The starting design is a 65-residue minibinder made of three helices, shown here against a Holliday junction resolvase from a Thermodesulfobacteriota bacterium, an enzyme of the family that cuts four-way DNA junctions. Nobody has measured binding here: every structure and every outcome below was computed by a structure prediction model.

Target sequence: MAARSRYRLGRRLEYRIKKLLEEHGYEVIRSAGSHGRWDLVAVKQGIVRLIQVKKGKVQKHKIKDLMPLLATPVVLSKEAWFYIPRRGIMVVRNDGMDWSKIIVTKAEEDLKHGSRTYNR

Starting design: DLEELLEILKILIRQAAEDEEIRETVIDRIDEMERMYRRGEVTREEAEDFARRVGRIAKILLKSQ

Predicted complex (target, then binder):
Amino acid sequence: MAARSRYRLGRRLEYRIKKLLEEHGYEVIRSAGSHGRWDLVAVKQGIVRLIQVKKGKVQKHKIKDLMPLLATPVVLSKEAWFYIPRRGIMVVRNDGMDWSKIIVTKAEEDLKHGSRTYNR
Amino acid sequence: DLEELLEILKILIRQAAEDEEIRETVIDRIDEMERMYRRGEVTREEAEDFARRVGRIAKILLKSQ
């Protein structure tokens, strides 16, 4: 086995999410230093997902950075993916400026329908 | 040369990503990878794989404009 790099491997949850995205056609890059707002950048034709990876309950203070999408040639989706024990991974998007416009979807369901061109 | 490739990829991302946050985020990742490669904190294979992924990202973004 070749010498392993000292590049800090993503946390297990980040790696799991990266693999799920790759299995659904995304090119994914991740933060090595954990200093940016986004743990993962996932790109597929027509969409860019900027992702924060979280654990535990979905709560407002954990998703303050999810700003509304701006009109662009590509859809930009700012997301938080939560691992919730016994429920799995939930994808959270903000379609508005307040808590009432947060959309929460199971990851497996989101990935089937996250890109309209992919699952239709 | 891998370091030269990473610098070229930053130029491509600046052209390909119209959104400032996408552009800044990806460029920060390229800079981070370049620093780690120079320090020996990632293998050449890991840095090359990263560069290929960024190249594919730039291609996708250019097609989406």
């Amino acid at each position: 086995m070749a010498a392993r790099s000292r590049y800090r491997l993503g946390r297990r949850l980040e790696y799991r999410i990266k693999k799920l995205l790759e299995e659904h056609g995304y090119e994914v890059i991740r933060s090595a230093g954990s200093h940016g707002r986004w743990d993962l950048v996932a790109v597929k034709q027509g969409i860019v997902r900027l992702i924060q990876v979280k654990k535990g309950k979905v709560q407002k203070h954990k998703i303050k950075d999810l700003m509304p999408l701006l009109a662009t040639p590509v859809v930009l989706s700012k997301e938080a993916w939560f691992y919730i024990p016994r429920r799995g991974i939930m994808v959270v998007r903000n379609d508005g400026m307040d808590w009432s416009k947060i959309i929460v979807t199971k990851a497996e369901e989101d990935l089937k329908h996250g890109s309209r061109t992919y699952n239709r | 040369d891998l370091e030269e490739l990473l610098e070229i990829l930053k130029i491509l991302i600046r052209q390909a990503a119209e959104d400032e946050e996408i552009r800044e985020t990806v460029i920060d990742r390229i800079d981070e990878m370049e620093r780690m490669y120079r320090r020996g904190e990632v293998t050449r294979e890991e840095a090359e794989d990263f560069a290929r992924r960024v190249g594919r990202i730039a291609k996708i973004l250019l097609k989406s404009q």

In the predicted complex, the binder's second and third helices lay against the target, while the first helix made little contact. The centre was largely nonpolar. Binder residues Ile22, Val26, Phe50, Ile57 and Ile60 covered a strand surface that included the target's Ile29, Val43 and Val48. Charge framed this core. Binder Glu21 paired with target Arg37 and Lys78, and binder Arg53 and Arg56 reached target Glu22 and Glu27. At the far end, the loop between helices 2 and 3 (Glu41, Val42) and the nearby Glu46 met the target's Ser5, Arg6 and Tyr7. Each variant below was built on the current lead, meaning the best design so far.

### Variant 1: lysine in place of Glu21

In the variant with lysine in place of Glu21, recognition of the target was predicted to be poorer, so the starting design stayed the current lead. Glu21 sits on helix 2, where it formed salt bridges with target Arg37 and Lys78, hydrogen-bonded to Trp38 and lay against Trp38 and Leu50. The model found no convincing placement for the lysine. A likely reason is charge: lysine would bring a positive group to a site that already holds two.

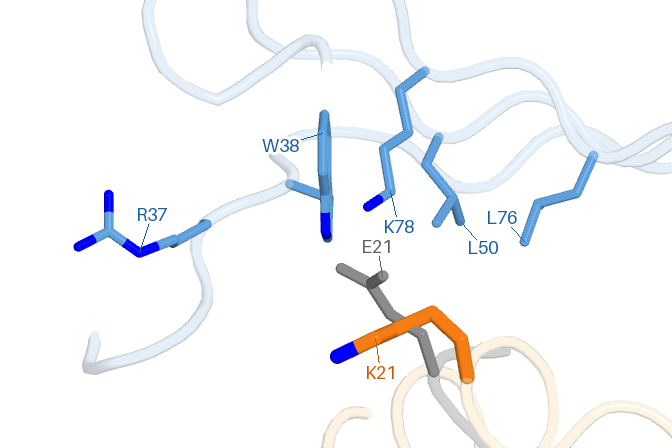
Close-up of lysine in place of Glu21, with the old side chain in gray, the new one in orange and target residues Arg37, Trp38, Leu50, Leu76 and Lys78 in blue. In every panel, a dashed line is a polar contact in that particular model; some don't hold up in repeat predictions, and the text doesn't count them.

### Variant 2: tryptophan in place of Glu46

The form of the binder with tryptophan in place of Glu46 was predicted to grip the target less tightly, and it was not carried forward. Glu46 is on helix 3, and its one listed contact was a hydrogen bond to target Ser5. With tryptophan there, the predicted pose was too uncertain to read new contacts from. The replacement swapped a small acidic group for a large aromatic one, which probably suits this polar spot less well.

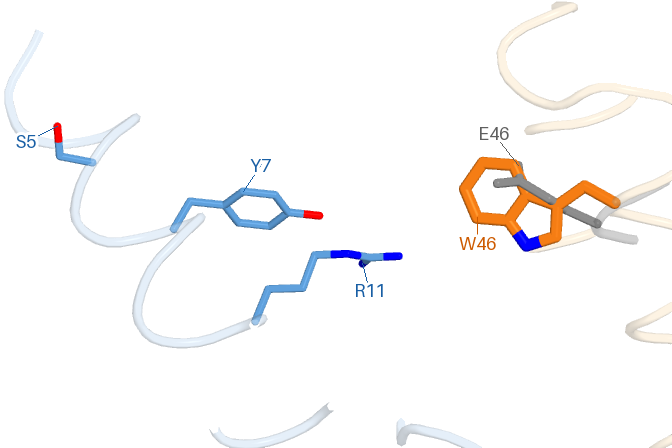
Close-up of tryptophan in place of Glu46, near target residues Ser5, Tyr7 and Arg11.

### Variant 3: proline in place of Glu46

The way I see it, proline in place of Glu46 is a predicted loss for binding, and the current lead was unchanged. The position is the same one on helix 3, with the same hydrogen bond to target Ser5 at stake. Again the model gave no pose that could be trusted. Proline's side chain has neither charge nor any hydrogen-bonding group, so it could not stand in for the glutamate's, which may be why it fared worse.

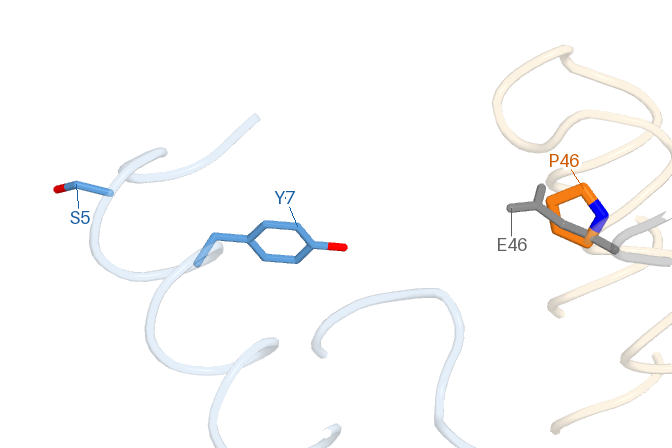
Close-up of proline in place of Glu46, near target residues Ser5 and Tyr7.

### Variant 4: asparagine in place of Asp19

The effect of asparagine in place of Asp19 on target engagement was predicted to be a large improvement over the current lead, and the replacement was carried forward. Residue 19 lies in the loop between helices 1 and 2. Both the old and the new side chain only grazed target Thr72 and Leu76, so the contacts themselves do not account for the size of the gain. One plausible factor is that asparagine is nearly the same size but carries no charge, which should sit more easily beside two uncharged residues.

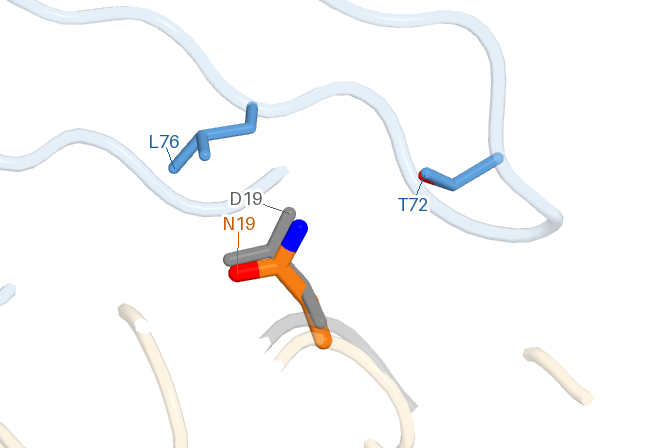
Close-up of asparagine in place of Asp19, near target residues Thr72 and Leu76.

### Variant 5: methionine in place of Arg29 and phenylalanine in place of Met36

For binding to the target, methionine in place of Arg29 together with phenylalanine in place of Met36 was predicted to be strongly detrimental, and the pair was dropped. Both positions are on helix 2. Arg29 had rested on target Ile29 and Ser31, and Met36 on Tyr7 and Ala32. The model no longer placed the binder with any confidence, so the new contacts are unknown. With two replacements made at once, the loss cannot be assigned to either.

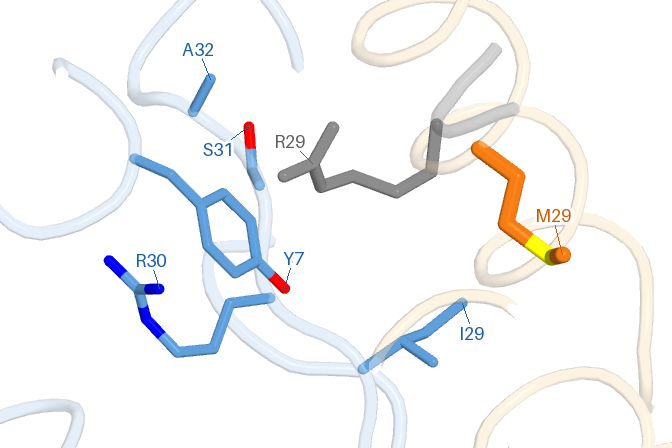
Close-up of methionine in place of Arg29, with the variant laid onto the earlier design's pose, near target residues Tyr7, Ile29, Arg30, Ser31 and Ala32.

### Variant 6: methionine in place of Arg29

In the variant with only methionine in place of Arg29, recognition of the target was predicted to be far poorer, and the current lead kept its arginine. On helix 2, Arg29 lay against target Ile29 and Ser31. Once more no dependable pose emerged. The old contacts do not explain so large a drop, since methionine could in principle also cover an isoleucine and a serine. The result does show that, in this background, this replacement was harmful by itself.

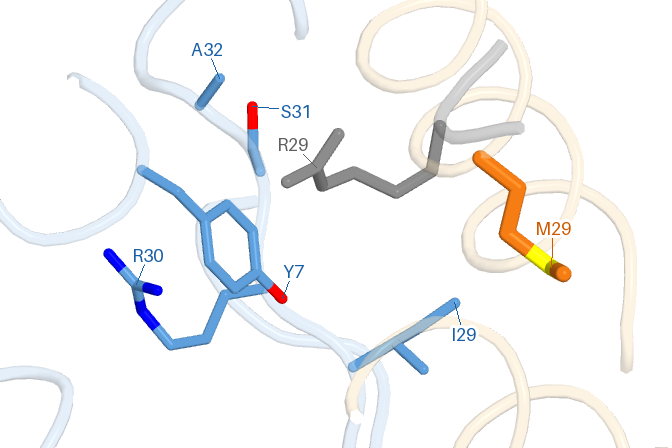
Close-up of methionine in place of Arg29 as a single replacement, with the variant laid onto the earlier design's pose, near target residues Tyr7, Ile29, Arg30, Ser31 and Ala32.

### Variant 7: serine in place of Ile8 and methionine in place of Arg29

The form of the binder with serine in place of Ile8 and methionine in place of Arg29 was predicted to grip the target more tightly, and both replacements were carried forward. Residue 8, on helix 1, had no lasting contact with the target before or after. Met29 now touched target Ile29, Ser31, Trp38, Leu40 and Val41, a mostly nonpolar group that should suit an uncharged, flexible side chain. Binder Glu21 lost its hydrogen bond to Trp38, and Met36 moved off Tyr7. Why methionine did well only alongside Ser8 is not visible in the contacts, and serine was never tried alone.

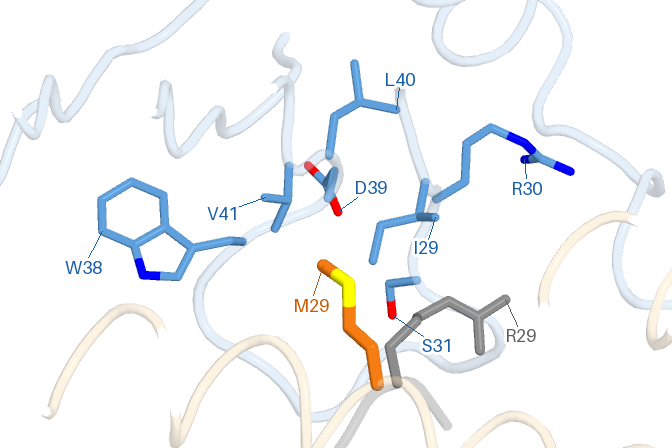
Close-up of methionine in place of Arg29, from the variant that also has serine in place of Ile8, near target residues Ile29, Arg30, Ser31, Trp38, Asp39, Leu40 and Val41.

### Variant 8: phenylalanine in place of Met36

The way I see it, phenylalanine in place of Met36 is a large predicted loss for binding, and methionine stayed. In the current lead, Met36 on helix 2 rested on target Ala32 alone. The phenylalanine variant had no reliable pose. Phenylalanine is bulkier and more rigid than methionine, so it may simply have fitted poorly against this small neighbour.

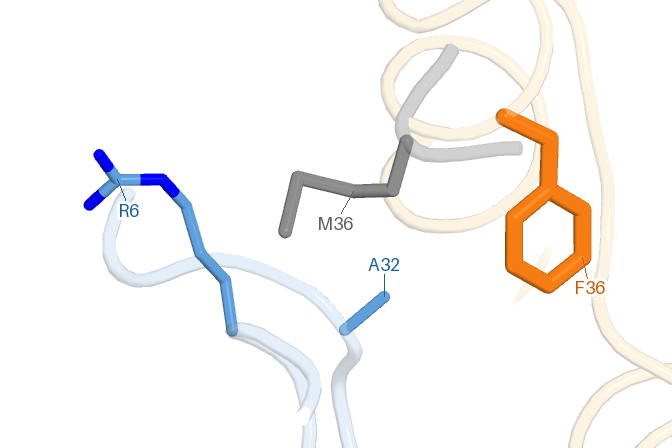
Close-up of phenylalanine in place of Met36, with the variant laid onto the earlier design's pose, near target residues Arg6 and Ala32.

### Variant 9: serine in place of Glu41

The effect of serine in place of Glu41 on target engagement was predicted to be much reduced relative to the current lead, which was kept. Glu41 sits in the loop between helices 2 and 3. Its backbone hydrogen-bonded to the backbones of target Arg6 and Tyr7, and the residue also lay against Arg6. With serine, the model could not settle the complex. Serine is short and uncharged, so it probably lost a favourable pairing with the positive arginine.

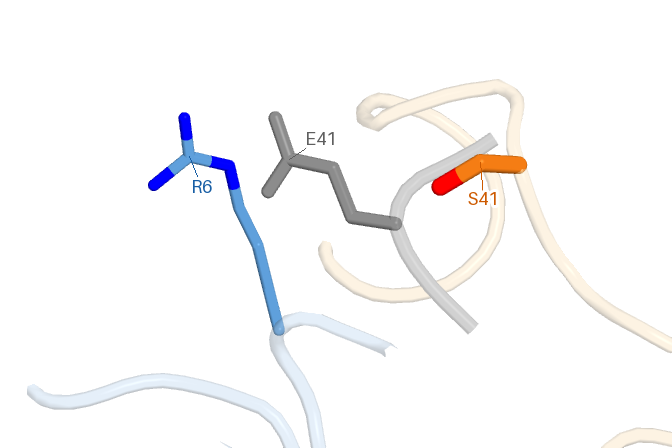
Close-up of serine in place of Glu41, with the variant laid onto the earlier design's pose, near target residue Arg6.

### Variant 10: aspartate in place of Glu46

For binding to the target, aspartate in place of Glu46 was predicted to be about neutral, so the current lead stayed as it was. By this stage Glu46 hydrogen-bonded to target Ser5, touched Tyr7 and formed a salt bridge with Arg8. Aspartate kept the last two and lost the bond to Ser5, and the nearby Glu41 lost its backbone bond to Arg6. The shared negative charge is the likeliest reason the shorter side chain held up.

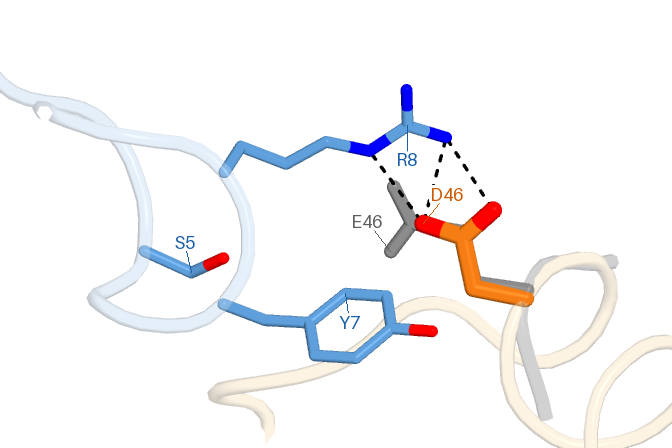
Close-up of aspartate in place of Glu46, near target residues Ser5, Tyr7 and Arg8.

### Variant 11: lysine in place of Glu41 and leucine in place of Ile60

In the variant with lysine in place of Glu41 and leucine in place of Ile60, recognition of the target was predicted to be far poorer, and neither replacement was kept. Glu41 had met target Arg6 and Tyr7 from its loop, while Ile60 on helix 3 had covered Val43 and Lys44. The binder was now placed differently, and neither new residue held a steady contact. Lysine beside Arg6 would set like charges together, which may have contributed, but the two effects cannot be separated.

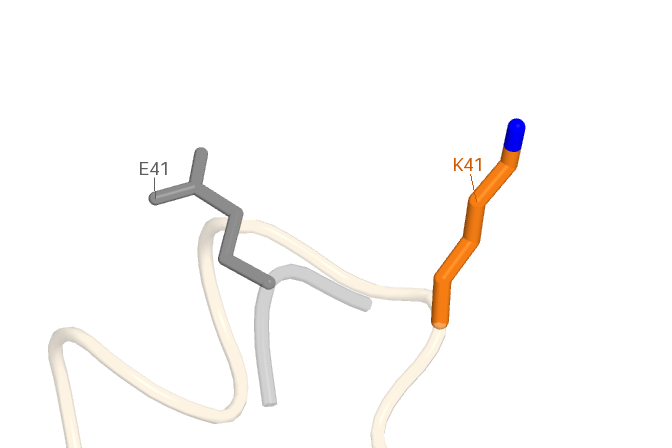
Close-up of lysine in place of Glu41, with the old binder laid onto the new pose and no target residue close enough to be drawn.

### Variant 12: valine in place of Asn19

The form of the binder with valine in place of Asn19 was predicted to grip the target more tightly, and it became the current lead. In the loop between helices 1 and 2, Asn19 had only brushed target Leu69 and Leu76. Valine settled against Thr72 instead, while Glu41 gave up its backbone bond to Tyr7. A nonpolar side chain probably suits this uncharged, partly greasy patch better than a polar one.

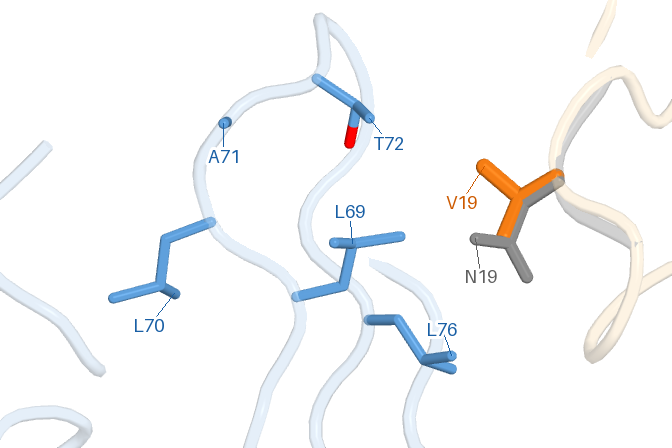
Close-up of valine in place of Asn19, near target residues Leu69, Leu70, Ala71, Thr72 and Leu76.

### Variant 13: tyrosine in place of Leu61 and valine in place of Lys63

The way I see it, tyrosine in place of Leu61 with valine in place of Lys63 is a large predicted loss for binding, and the current lead stood. Both residues are near the end of helix 3. Leu61 had lightly touched target Val43, Val48 and Val74, and Lys63 had grazed Gln45. In the variant the binder shifted to another pose, where Tyr61 had no steady partner and Val63 lay against Glu27. Tyrosine is larger and more polar than leucine, a possible cause, though valine may share the blame.

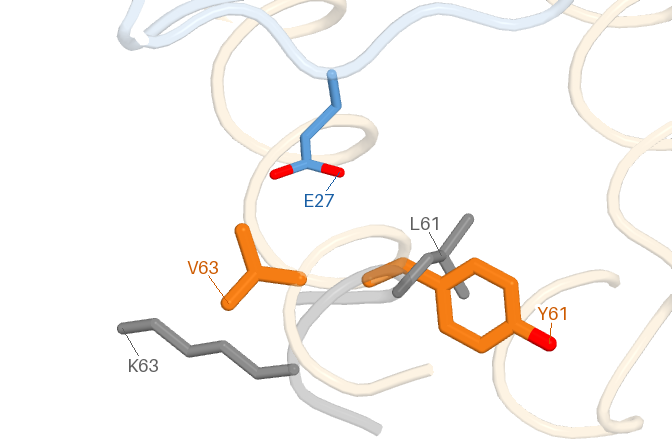
Close-up of tyrosine in place of Leu61 and valine in place of Lys63, with the old binder laid onto the new pose, near target residue Glu27.

### Variant 14: histidine in place of Val19

The effect of histidine in place of Val19 on target engagement was predicted to be reduced relative to the current lead, so valine stayed. Histidine moved from target Thr72 to Leu69 and Leu76. Elsewhere, Glu41 lost its contacts with Arg6, and Glu46 lost its hydrogen bond to Ser5. Histidine is more polar than valine, which probably makes it a weaker match for two leucines.

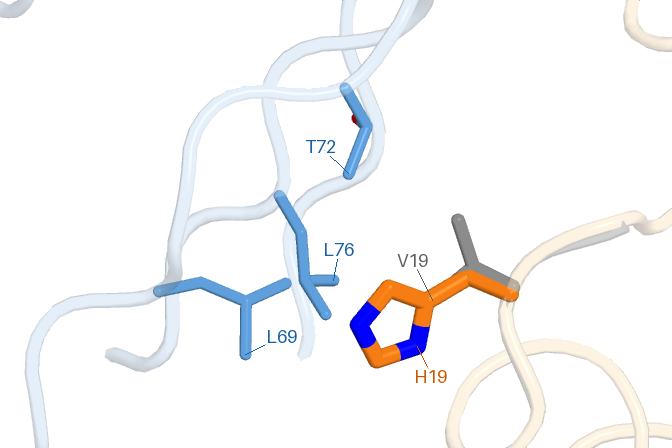
Close-up of histidine in place of Val19, near target residues Leu69, Thr72 and Leu76.

### Variant 15: asparagine in place of Ser64

For binding to the target, asparagine in place of Ser64 was predicted to be detrimental, and serine was retained. Near the end of helix 3, the Ser64 side chain hydrogen-bonded to the backbone of target Gly46. Asparagine kept that bond and added both a hydrogen bond and packing to Gln45. The contacts therefore do not explain the poorer result.

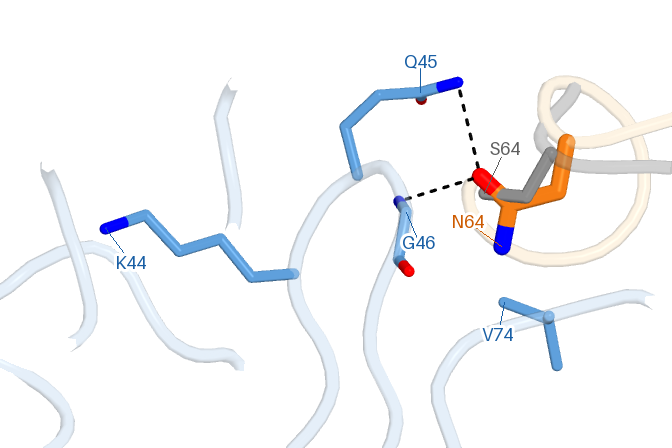
Close-up of asparagine in place of Ser64, near target residues Lys44, Gln45, Gly46 and Val74.

### Variant 16: arginine in place of Lys63

In the variant with arginine in place of Lys63, recognition of the target was predicted to be essentially intact, and the current lead was left alone. Lys63 had barely met target Gln45, whereas Arg63 hydrogen-bonded to it through its own backbone. Over the same step, Glu46 lost its salt bridge with Arg8. Both side chains are long and positively charged, which fits the small change.

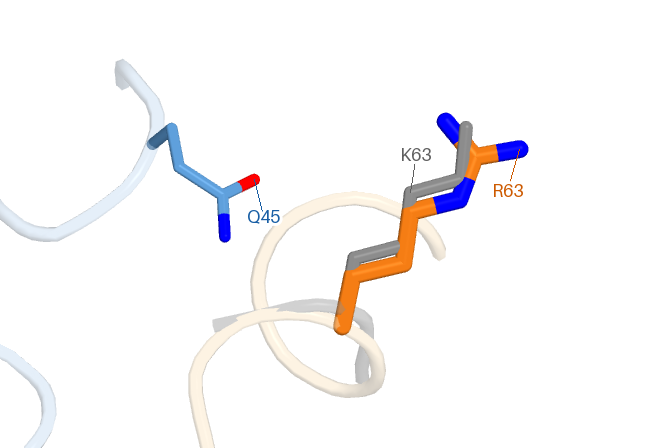
Close-up of arginine in place of Lys63, near target residue Gln45.

### Variant 17: tyrosine in place of Glu34

The form of the binder with tyrosine in place of Glu34 was predicted to grip the target about as tightly as the current lead, which was not replaced. Residue 34 is on helix 2 and had no steady contact with the target as either glutamate or tyrosine. The one listed change was at Glu41, which no longer lay against Arg6. A position this detached from the target would be expected to matter little.

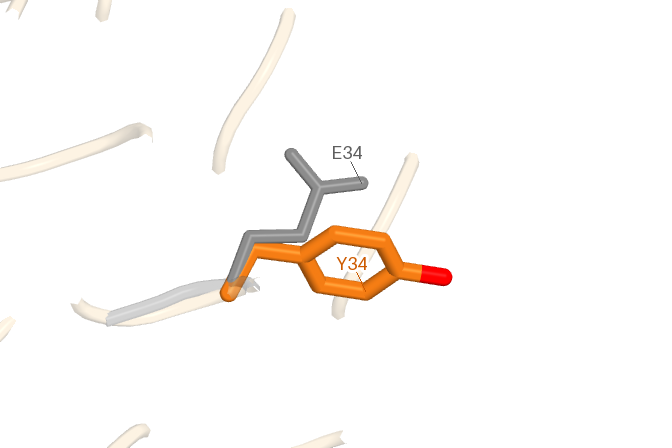
Close-up of tyrosine in place of Glu34, with no target residue close enough to be drawn.

### The final design

The best design overall was the one with valine at position 19, serine at 8 and methionine at 29. It was predicted to be far better than the starting design, with a confidently modelled interface.

Final design: DLEELLESLKILIRQAAEVEEIRETVIDMIDEMERMYRRGEVTREEAEDFARRVGRIAKILLKSQ

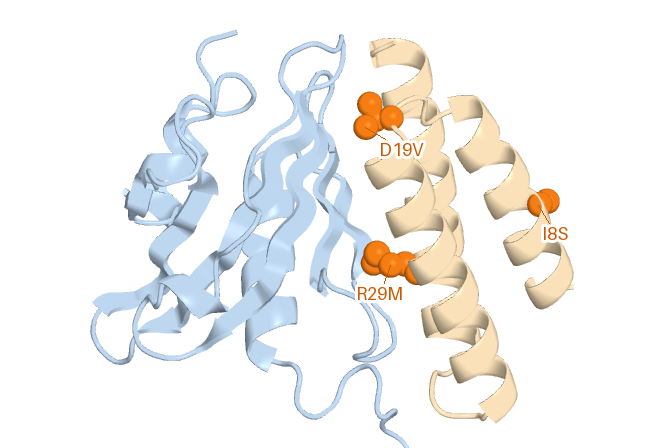
The whole final complex, with the target in pale blue, the binder in pale orange and the side chains that differ from the start as orange spheres.

### What this target wants from a binder

The predictions favor a nonpolar centre edged with matched charge. In the final model, binder Ile22, Met29, Phe50, Val54, Ile57 and Ile60 cover the strand surface around target Ile29, Val43 and Val48. Most of these were never varied alone, so their importance is read from contacts only.

Acidic side chains are favored where the target is basic. Position 21 faces Arg37 and Lys78, and lysine there did worse. Position 41 sits by Arg6, and serine there did far worse; lysine also failed, but alongside a second replacement. At position 46, glutamate and aspartate were about equal, while tryptophan and proline were poorer. Binder Arg53 and Arg56 mirror this pattern against Glu22 and Glu27, though neither was tested.

Position 19 favors a small, nonpolar side chain: valine was predicted to beat asparagine and histidine, and asparagine to beat aspartate. Position 36 favors methionine over phenylalanine. Position 29 accepts methionine only with serine at position 8, as far as these variants show, so the two are best treated as a pair. Serine is preferred to asparagine at 64, for reasons the contacts leave open.

Positions 34 and 63 look more forgiving, at least for tyrosine at 34 and arginine at 63. Changes at 60 and 61 came only in failed pairs, so they call for caution rather than a rule. Above all, the predictions advise against placing positive charge beside the target's arginines and lysines, and against adding bulk where the neighbour is small.